The TfoX/Sxy family protein from Actinomycetes poses a problem of mixed chemistry. Its site joins a largely nonpolar stretch, rich in proline and valine, to helices bearing arginines and carboxylates, so a binder must accommodate hydrocarbon surface and both signs of charge at once. The binder here is an antibody Fv, with residues numbered sequentially along VH and VL.

Target sequence: MPYDEQLAERVRALVPSLPVAPVRERPMFGGLGFLTDGGHMAVCVAGSGEGLLVRVPAEDSPALRAQDGVGPMVMGGRASASWVVVATGLLTDYDALRAWCRRGDAVAAALPPKER

Starting design: VH: EVQLLESGGGLVQPGGSLRLSCAASGFTFSDYYMSWVRQAPGKGLEWVSSIGRRGSNIYYADSVKGRFTISRDNSKNTLYLQMNSLRAEDTAVYYCAREYYSRYGEPDPMDVWGQGTTVTVSS VL: QAVLTQPASLSASPGASASLTCTLRSGFNVGFYDIYWYQQKPGSPPQYLLRYFSDSSKQQGSGVPSRFSGSKDASANAGILLISGLQSEDEADYYCMIKFSGRRVFGGGTKLTVL

The two are predicted to dock like this:
């Protein structure tokens, strides 16, 4: 109900194999965040049928959003430059899900650690 | 030329301490994850510890957790391994390795290794 | 008990093929992991050979001959390093590795002898 449990299980199963494996899950209203040791969210599983939120380099965001099934993440009426929403239909192939999760993992891992 | 050079190995008694260094050159050190991998005489490879680009995302093998501390100084292009409470089973050649990195999540092998530095823990 | 198991030794003739296996422990699914392969000759550090995840996601190390290739046997839960056209310089120790929860886990290594 609050997040897509089937997609969350698929992401959870591949997380240990990611280069900088997220070490923590954080339930959120409407989603399940996967956080690196540095405290940054790499990906977030949204509600059923709502897809996967993926952290991306801001300079890549316009090109990524031009792809069918990839859209802006909008919060508070503003589109994030650092996040995209990937439709569930793009994630049925395991290689595609892994590639998106690896992208989010790499971007989050490049950020400076959060305090504490 | 991409190069990694370990130093700081030596003979130490059980319970002692030693600090290993790995000097990096020929690449942008701060863009890479770094690892320590050891090899006991006549034995296979054993990963020891890894550290992310900015000093976060630190991982240890269970056999060294609590005794070893990995760190890096990006301004000096140097990786460190502080080894405390050394035991006979820590006797090995210690290699540093860089892990290929891409902000796009591309493959990350240990693509360059140093020649190693030898640590001998003996009474 | 070990996460990755490799046979301790393997022998093959020059010109033949050698198939080196890297079996993941029960509880791991080889389909979820990149399998990294390293070669080590006596007195030298290891050298990266290749990585295999799938036919569409694989990487040959720099300067590594195409006669080295990776694959997986899902029914055996194993990664496979195939060396075809064996040459005497292929005599070495071969290690597989996976990344698991931030850890880098090596197999015990296979000593390949070319006779």
């Amino acid at each position: 109900m609050p997040y897509d449990e089937q997609l969350a299980e698929r992401v959870r199963a591949l997380v240990p194999s990611l280069p900088v494996a997220p070490v923590r899950e954080r339930p959120m209203f409407g989603g399940l965040g996967f956080l690196t040791d540095g405290g940054h969210m790499a990906v977030c599983v949204a509600g059923s049928g709502e897809g996967l939120l993926v952290r991306v380099p801001a300079e890549d965001s316009p090109a990524l959003r031009a792809q069918d099934g990839v859209g802006p993440m909008v919060m508070g009426g503003r589109a994030s430059a650092s996040w995209v929403v990937v439709a569930t239909g793009l994630l049925t192939d395991y290689d595609a899900l892994r590639a998106w999760c690896r992208r989010g993992d790499a971007v989050a891992a490049a950020l400076p650690p959060k305090e504490r | 030329e991409v190069q990694l050079l370990e130093s700081g190995g030596g003979l130490v008694q059980p319970g002692g301490s030693l600090r290993l260094s790995c000097a990096a050159s020929g690449f942008t050190f701060s863009d890479y994850y770094m690892s320590w991998v050891r090899q006991a005489p006549g034995k296979g490879l054993e990963w020891v510890s890894s550290i992310g680009r900015r000093g976060s995302n630190i991982y240890y093998a269970d056999s060294v957790k609590g005794r070893f501390t990995i760190s890096r100084d990006n301004s000096k292009n140097t990786l460190y391994l502080q080894m405390n409470s050394l035991r006979a089973e820590d006797t090995a050649v210690y290699y540093c390795a860089r892990e290929y990195y891409s902000r796009y999540g591309e493959p990350d092998p240990m693509d360059v290794w140093g020649q190693g530095t030898t640590v001998t823990v003996s009474s | 008990q070990a996460v990755l198991t490799q046979p301790a030794s393997l022998s093959a003739s020059p010109g033949a093929s050698a198939s080196l296996t890297c079996t993941l422990r029960s509880g791991f699914n080889v389909g979820f992991y990149d399998i990294y392969w390293y070669q080590q000759k006596p007195g030298s550090p290891p050298q990266y050979l290749l990585r295999y995840f799938s036919d569409s996601s694989k990487q040959q190390g720099s300067g590594v001959p195409s006669r080295f290739s990776g694959s997986k046997d899902a029914s055996a839960n194993a990664g496979i390093l195939l060396i075809s056209g064996l040459q005497s310089e292929d005599e070495a120790d071969y290690y597989c590795m996976i990344k698991f929860s931030g850890r880098r886990v090596f197999g015990g290594g296979t000593k390949l002898t070319v006779l």

At the outset, VH reaches two loops of the target and the helical surface nearby, while VL lies against the regions around target Pro16 and Arg98. Each trial modifies the best design so far and is compared with it. Nothing has been assayed: all structures and effects on binding are a model's predictions.

## Trial 1: VH R54D

In this binder, VH R54D reduces predicted binding. Arg54, in CDR-H2, hydrogen bonds to the backbone of target Ala110 and rests against Pro112. The aspartate variant cannot be placed reliably, so the cause must be inferred: a short carboxylate has neither arginine's reach nor its ability to donate a hydrogen bond to a backbone carbonyl. Arg54 stays.

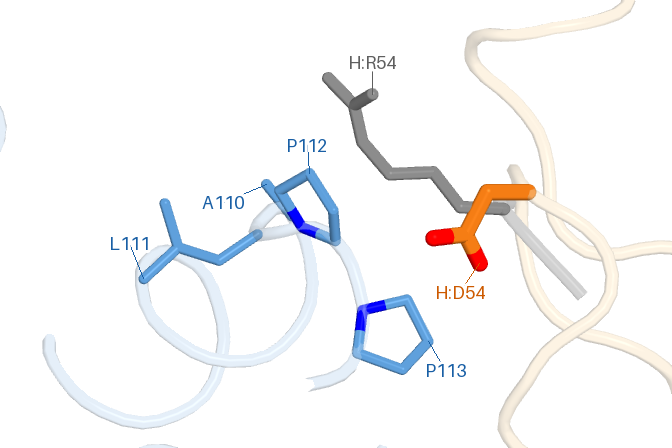
VH R54D beside target Ala110 and Pro112, with the old side chain in gray, the new one in orange and target residues in blue. Throughout, dashed lines are the polar contacts of just the one model drawn; the description keeps to bonds found in a majority of the models.

## Trial 2: VH G105Q

With VH G105Q in place, the binder is predicted to underperform the starting design. Gly105, in CDR-H3, hydrogen bonds through its backbone to target Arg102, and how the glutamine variant sits is uncertain. Glycine permits close approach and unusual backbone angles, either of which an added side chain might compromise. The substitution is dropped.

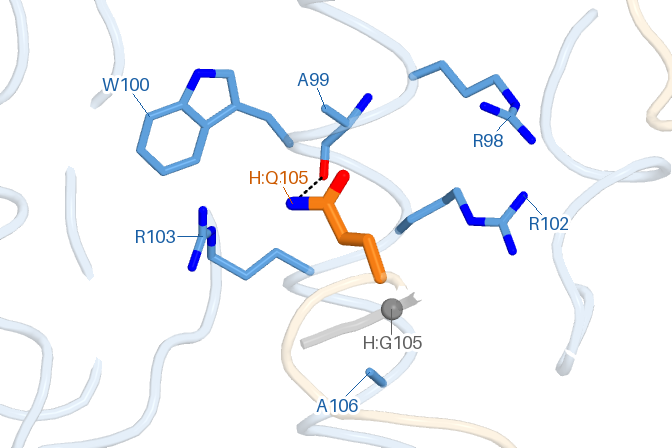
VH G105Q with target Arg98, Arg102, Arg103 and Ala106.

## Trial 3: VL F53M

Here VL F53M is examined, and modelled binding is diminished by it. Phe53, in CDR-L2, lies against target Tyr94, Asp95 and Arg98. Methionine gives no dependable structure. It is hydrophobic too, but its flexible chain probably replaces the broad, rigid face of a ring poorly. The starting design stands.

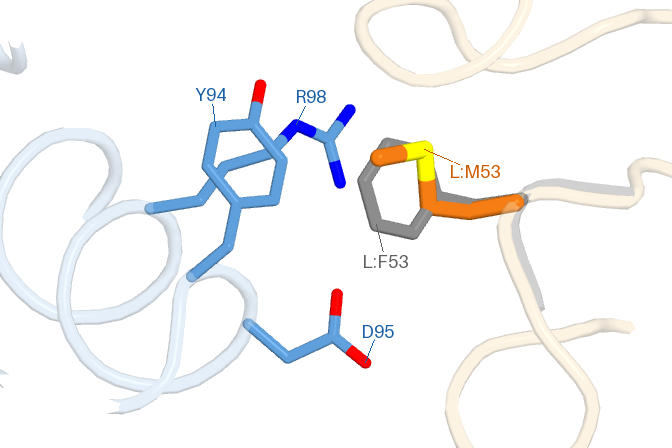
VL F53M with target Tyr94, Asp95 and Arg98.

## Trial 4: VL F53W

VL F53W boosts the predicted binding of this Fv. Tryptophan keeps phenylalanine's contact with target Arg98, packs against Leu14 in place of Tyr94, and hydrogen bonds to Asp95. Elsewhere, VH Arg54 loses its contact with target Pro112.

Taken with the methionine result, this suggests that the position rewards a flat aromatic surface. Indole enlarges that surface and adds an NH donor, suiting a spot where leucine, arginine and a carboxylate meet. Trp53 is carried forward.

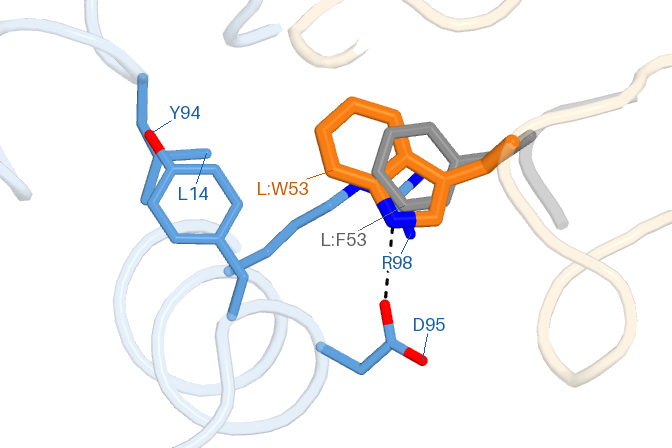
VL F53W among target Leu14, Tyr94, Asp95 and Arg98.

## Trial 5: VL D34Y

With VL D34Y in place, the binder is computed to fall far below the best design so far. Asp34, in CDR-L1, forms salt bridges with target Arg98 and Arg102. No trustworthy arrangement emerges for tyrosine, but a bulky neutral ring would presumably leave these neighbouring positive charges without their shared counterion. Asp34 is retained.

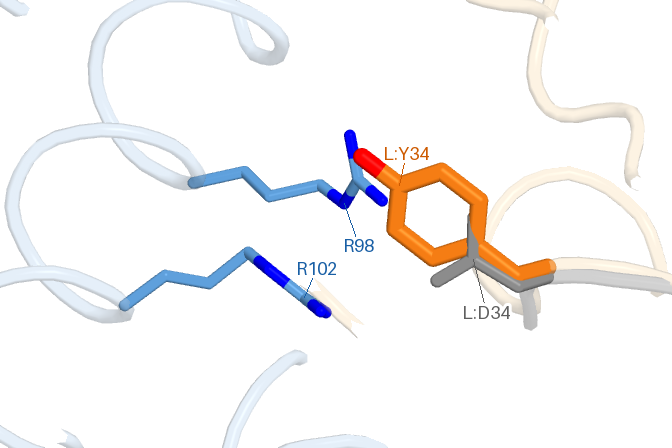
VL D34Y, laid onto the earlier design's pose, with target Arg98 and Arg102.

## Trial 6: VH Y59F and G105Q

Here VH Y59F and G105Q are examined together, and predicted binding is greatly diminished. Tyr59, in CDR-H2, only grazes target Val20 and Ala21, whereas the Gly105 backbone bonds to target Arg102. Neither new residue can be located with confidence. G105Q is a plausible contributor, being unfavourable alone in the starting design, but the loss cannot be apportioned here. Both substitutions are discarded.

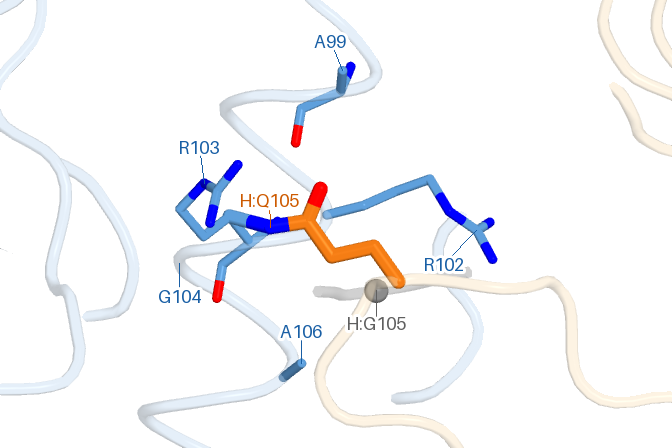
VH G105Q with target Ala99, Arg102, Arg103 and Ala106.

## Trial 7: VL D34F

In this binder, VL D34F sharply reduces computed binding. Phenylalanine cannot reproduce the salt bridges from Asp34 to target Arg98 and Arg102, and its own contacts are unresolved. Aromatic rings can associate with arginine, yet neither ring tried here stands in for the carboxylate. Lost charge, added bulk or both may be responsible, and aspartate stays.

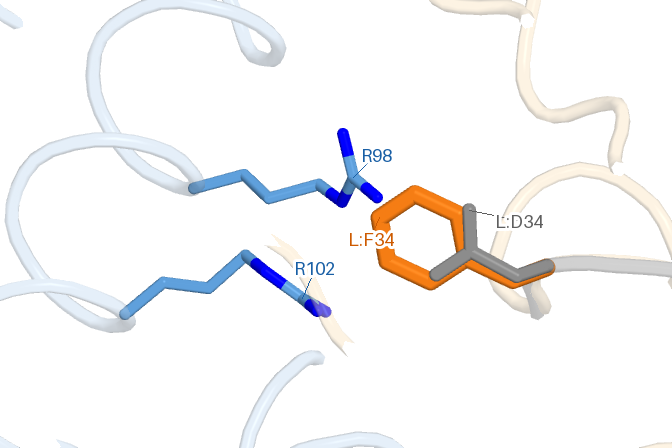
VL D34F, superimposed on the earlier design's pose, with target Arg98 and Arg102.

## Trial 8: VL S54M

Carrying VL S54M, the binder is expected to trail the best design so far by a wide margin. Ser54, next to Trp53 in CDR-L2, hydrogen bonds to target Asp95. The variant's geometry is uncertain, but methionine has no side-chain donor and would bring nonpolar bulk up to a charged group. Serine is kept.

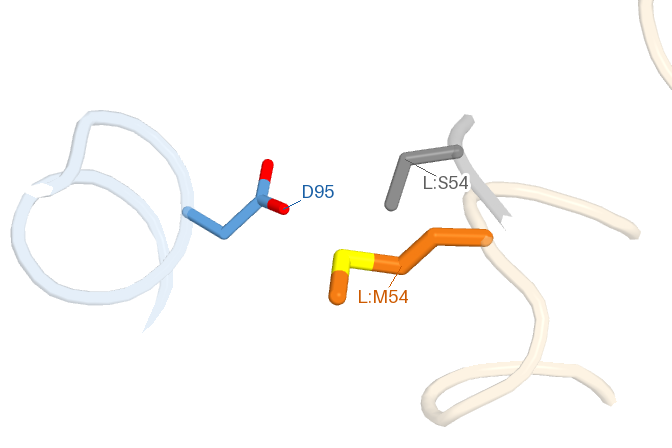
VL S54M beside target Asp95.

## Trial 9: VH D108M

The substitution examined here is VH D108M, which greatly diminishes modelled binding. Asp108, in CDR-H3, makes only glancing contact with target Pro19, and methionine has no reliable placement. So slight a contact does not explain the loss. The carboxylate may support the loop's shape or complement the target's arginines. Asp108 remains.

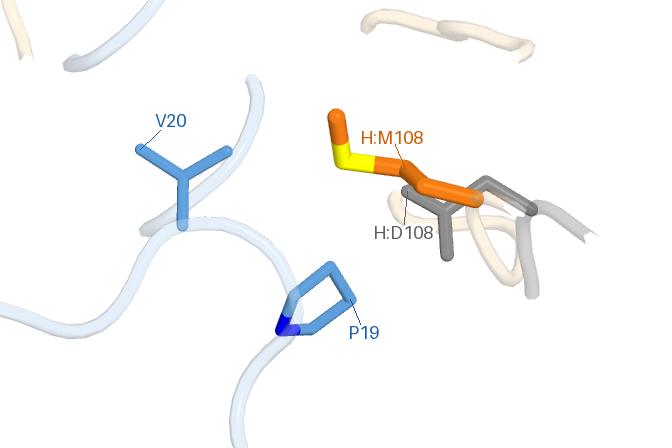
VH D108M near target Pro19 and Val20.

## Trial 10: VH Y59I

In this binder, VH Y59I does not appreciably alter predicted binding. Tyrosine brushes target Val20 and Ala21, while isoleucine makes no persistent contact with the target. The position appears peripheral, with little to lose when the ring goes. The substitution is not adopted.

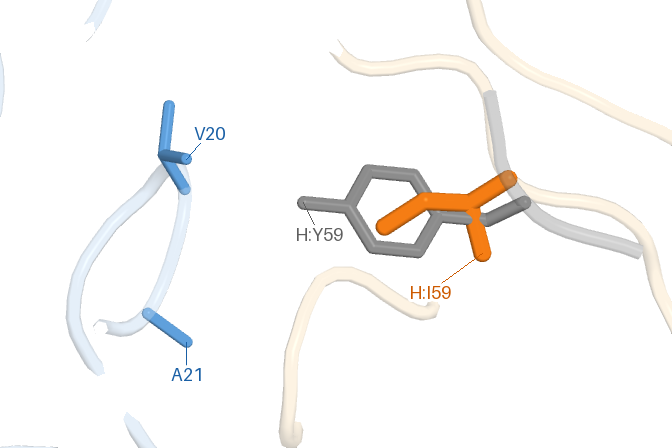
VH Y59I near target Val20 and Ala21.

## Trial 11: VH Y101K

With VH Y101K in place, the binder is predicted to perform far worse than the best design so far. Tyr101, in CDR-H3, lies against target Ala106 and hydrogen bonds to its backbone. The lysine variant yields no credible binding geometry. Lysine can donate hydrogen bonds, but it lacks the ring, and its charge may be unwelcome near target Arg102. Tyr101 is preserved.

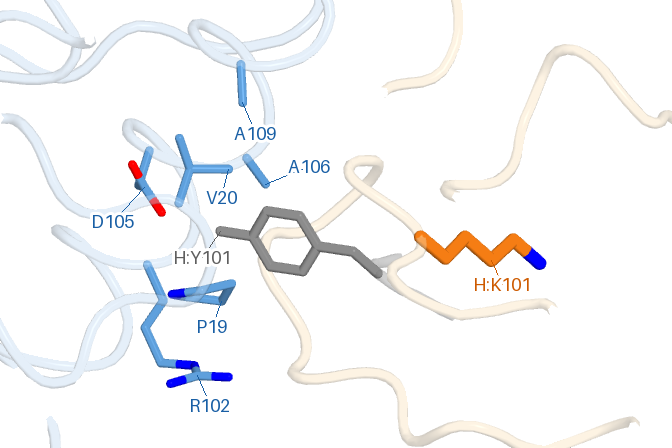
VH Y101K with target Pro19, Val20, Arg102 and Ala106.

## Trial 12: VL G31R

Here VL G31R is examined, and computed binding is enhanced by it. Gly31, in CDR-L1, has no lasting contact with the target, whereas arginine reaches target Tyr94 and packs against it. Arginine's long chain and planar guanidinium group both suit an aromatic neighbour. No salt bridge is seen, so the added packing is the likeliest source of the gain. Arg31 joins Trp53 in the best design so far.

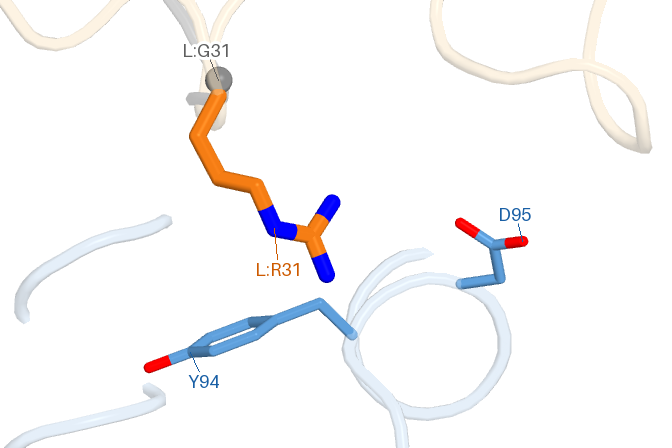
VL G31R with target Tyr94 and Asp95.

## Trial 13: VL S54M in the Arg31 background

In this binder, which now carries VL Arg31, VL S54M again reduces predicted binding severely. The hydroxyl that bonds to target Asp95 is removed, and methionine's position is once more undetermined. The added packing at target Tyr94 apparently does not make this polar contact dispensable. Ser54 stays.

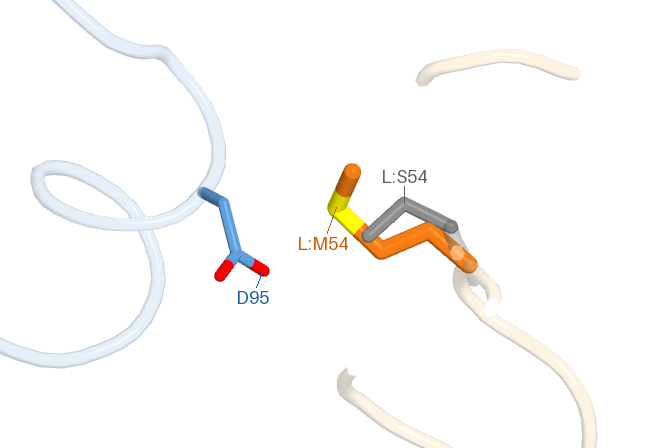
VL S54M and target Asp95.

## Trial 14: VH S56Y and N57R

With VH S56Y and N57R in place, the binder roughly matches the best design so far in modelled binding. In CDR-H2, Tyr56 extends serine's contact with target Pro113 to Leu111 and Pro112, while Arg57 rests on target Val20 as asparagine does.

Elsewhere, VH Tyr104 gains packing against target Asp60, but VH Tyr33 loses contact with target Val20, and VL Ser56 loses its hydrogen bond to target Asp95. The gains and losses may simply cancel. Neither substitution is carried forward.

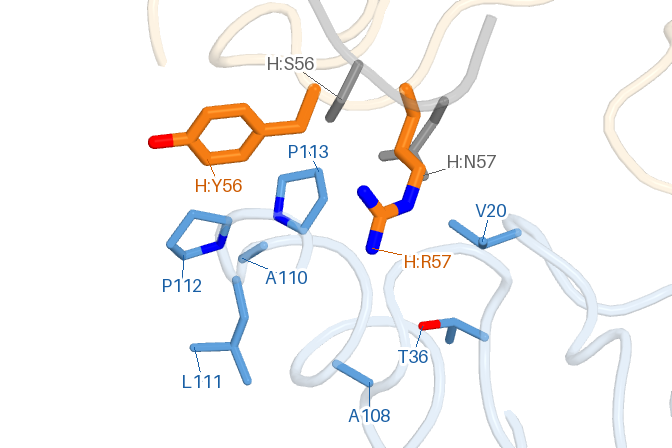
VH S56Y and N57R with target Val20, Leu111, Pro112 and Pro113.

## Trial 15: VL S54K

This trial examines VL S54K, and expected binding is greatly diminished by it. Lysine might in principle turn serine's hydrogen bond with target Asp95 into a salt bridge, but no well-defined complex supports that idea. Since methionine also fares badly, the position probably needs a small donor at short range, and complementary charge does not seem to offset excess length. Serine is retained.

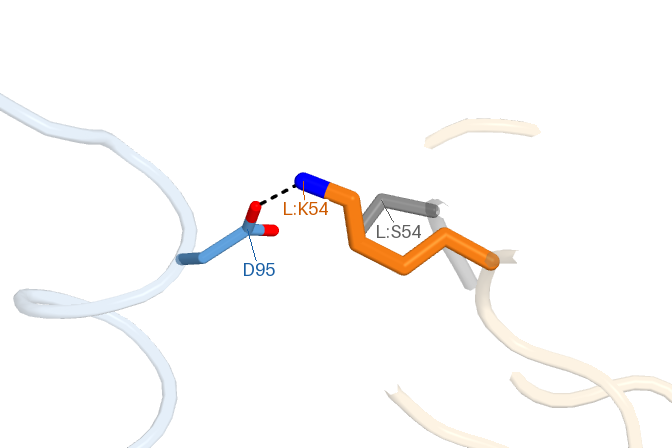
VL S54K beside target Asp95.

## Trial 16: VL F100H and S101W

In this binder, VL F100H and S101W together boost predicted binding. Both lie in CDR-L3. Phe100 packs against target Pro16, which histidine only skims. Trp101 preserves serine's backbone-to-backbone hydrogen bond with Pro16 and spreads its side chain over target Val15, Pro16 and Ala21.

Covering this nonpolar patch plausibly outweighs the reduced contact at position 100, although neither substitution is tested alone and the credit belongs to the pair. Both are kept.

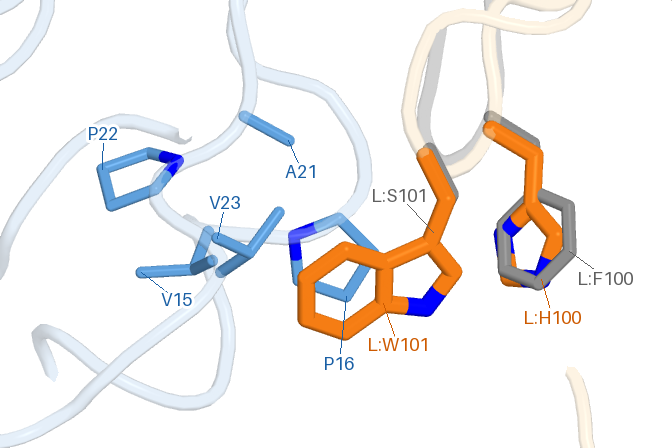
VL F100H and S101W with target Val15, Pro16 and Ala21.

## What the target asks of a binder

The best design overall combines VL G31R, F53W, F100H and S101W with an unchanged VH. It is predicted to bind far better than the starting design, and its interface is modelled with confidence.

Final design: VH: EVQLLESGGGLVQPGGSLRLSCAASGFTFSDYYMSWVRQAPGKGLEWVSSIGRRGSNIYYADSVKGRFTISRDNSKNTLYLQMNSLRAEDTAVYYCAREYYSRYGEPDPMDVWGQGTTVTVSS VL: QAVLTQPASLSASPGASASLTCTLRSGFNVRFYDIYWYQQKPGSPPQYLLRYWSDSSKQQGSGVPSRFSGSKDASANAGILLISGLQSEDEADYYCMIKHWGRRVFGGGTKLTVL

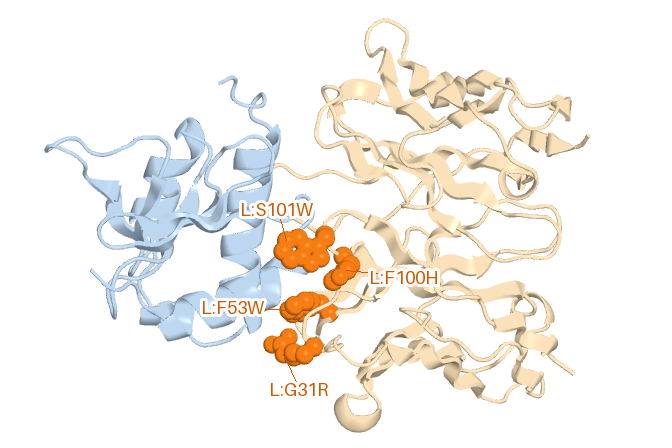
The whole final complex, with the target in pale blue, the binder in pale orange and side chains that differ from the start as orange spheres.

The predictions favour a closely fitted polar core. Target Arg98 and Arg102 call for a carboxylate at VL 34, and target Asp95 for a small hydrogen-bond donor at VL 54. In the final complex VH Asp108 also forms a salt bridge with target Arg102, which may explain its sensitivity to replacement. Hydrogen bonds involving backbone atoms appear worth preserving too, with glycine at VH 105 facing target Arg102, tyrosine at VH 101 facing Ala106, and arginine at VH 54 facing Ala110.

Around this core, the predictions favour large side chains with flat faces: tryptophan at VL 53 against target Leu14, Asp95 and Arg98, arginine at VL 31 against Tyr94, and tryptophan at VL 101, accompanied by VL His100, over the target's Pro16 patch. They are indifferent to isoleucine at VH 59 and to the paired enlargement of VH 56 and 57.

They disfavour exchanging the core aspartates for bulky neutral residues, lengthening VL Ser54 or VH Gly105, reversing the charge of VH Arg54, and replacing the rings at VL 53 or VH 101 with flexible chains. At this site, added surface is most likely to improve predicted binding where it leaves the existing salt bridges and hydrogen bonds intact.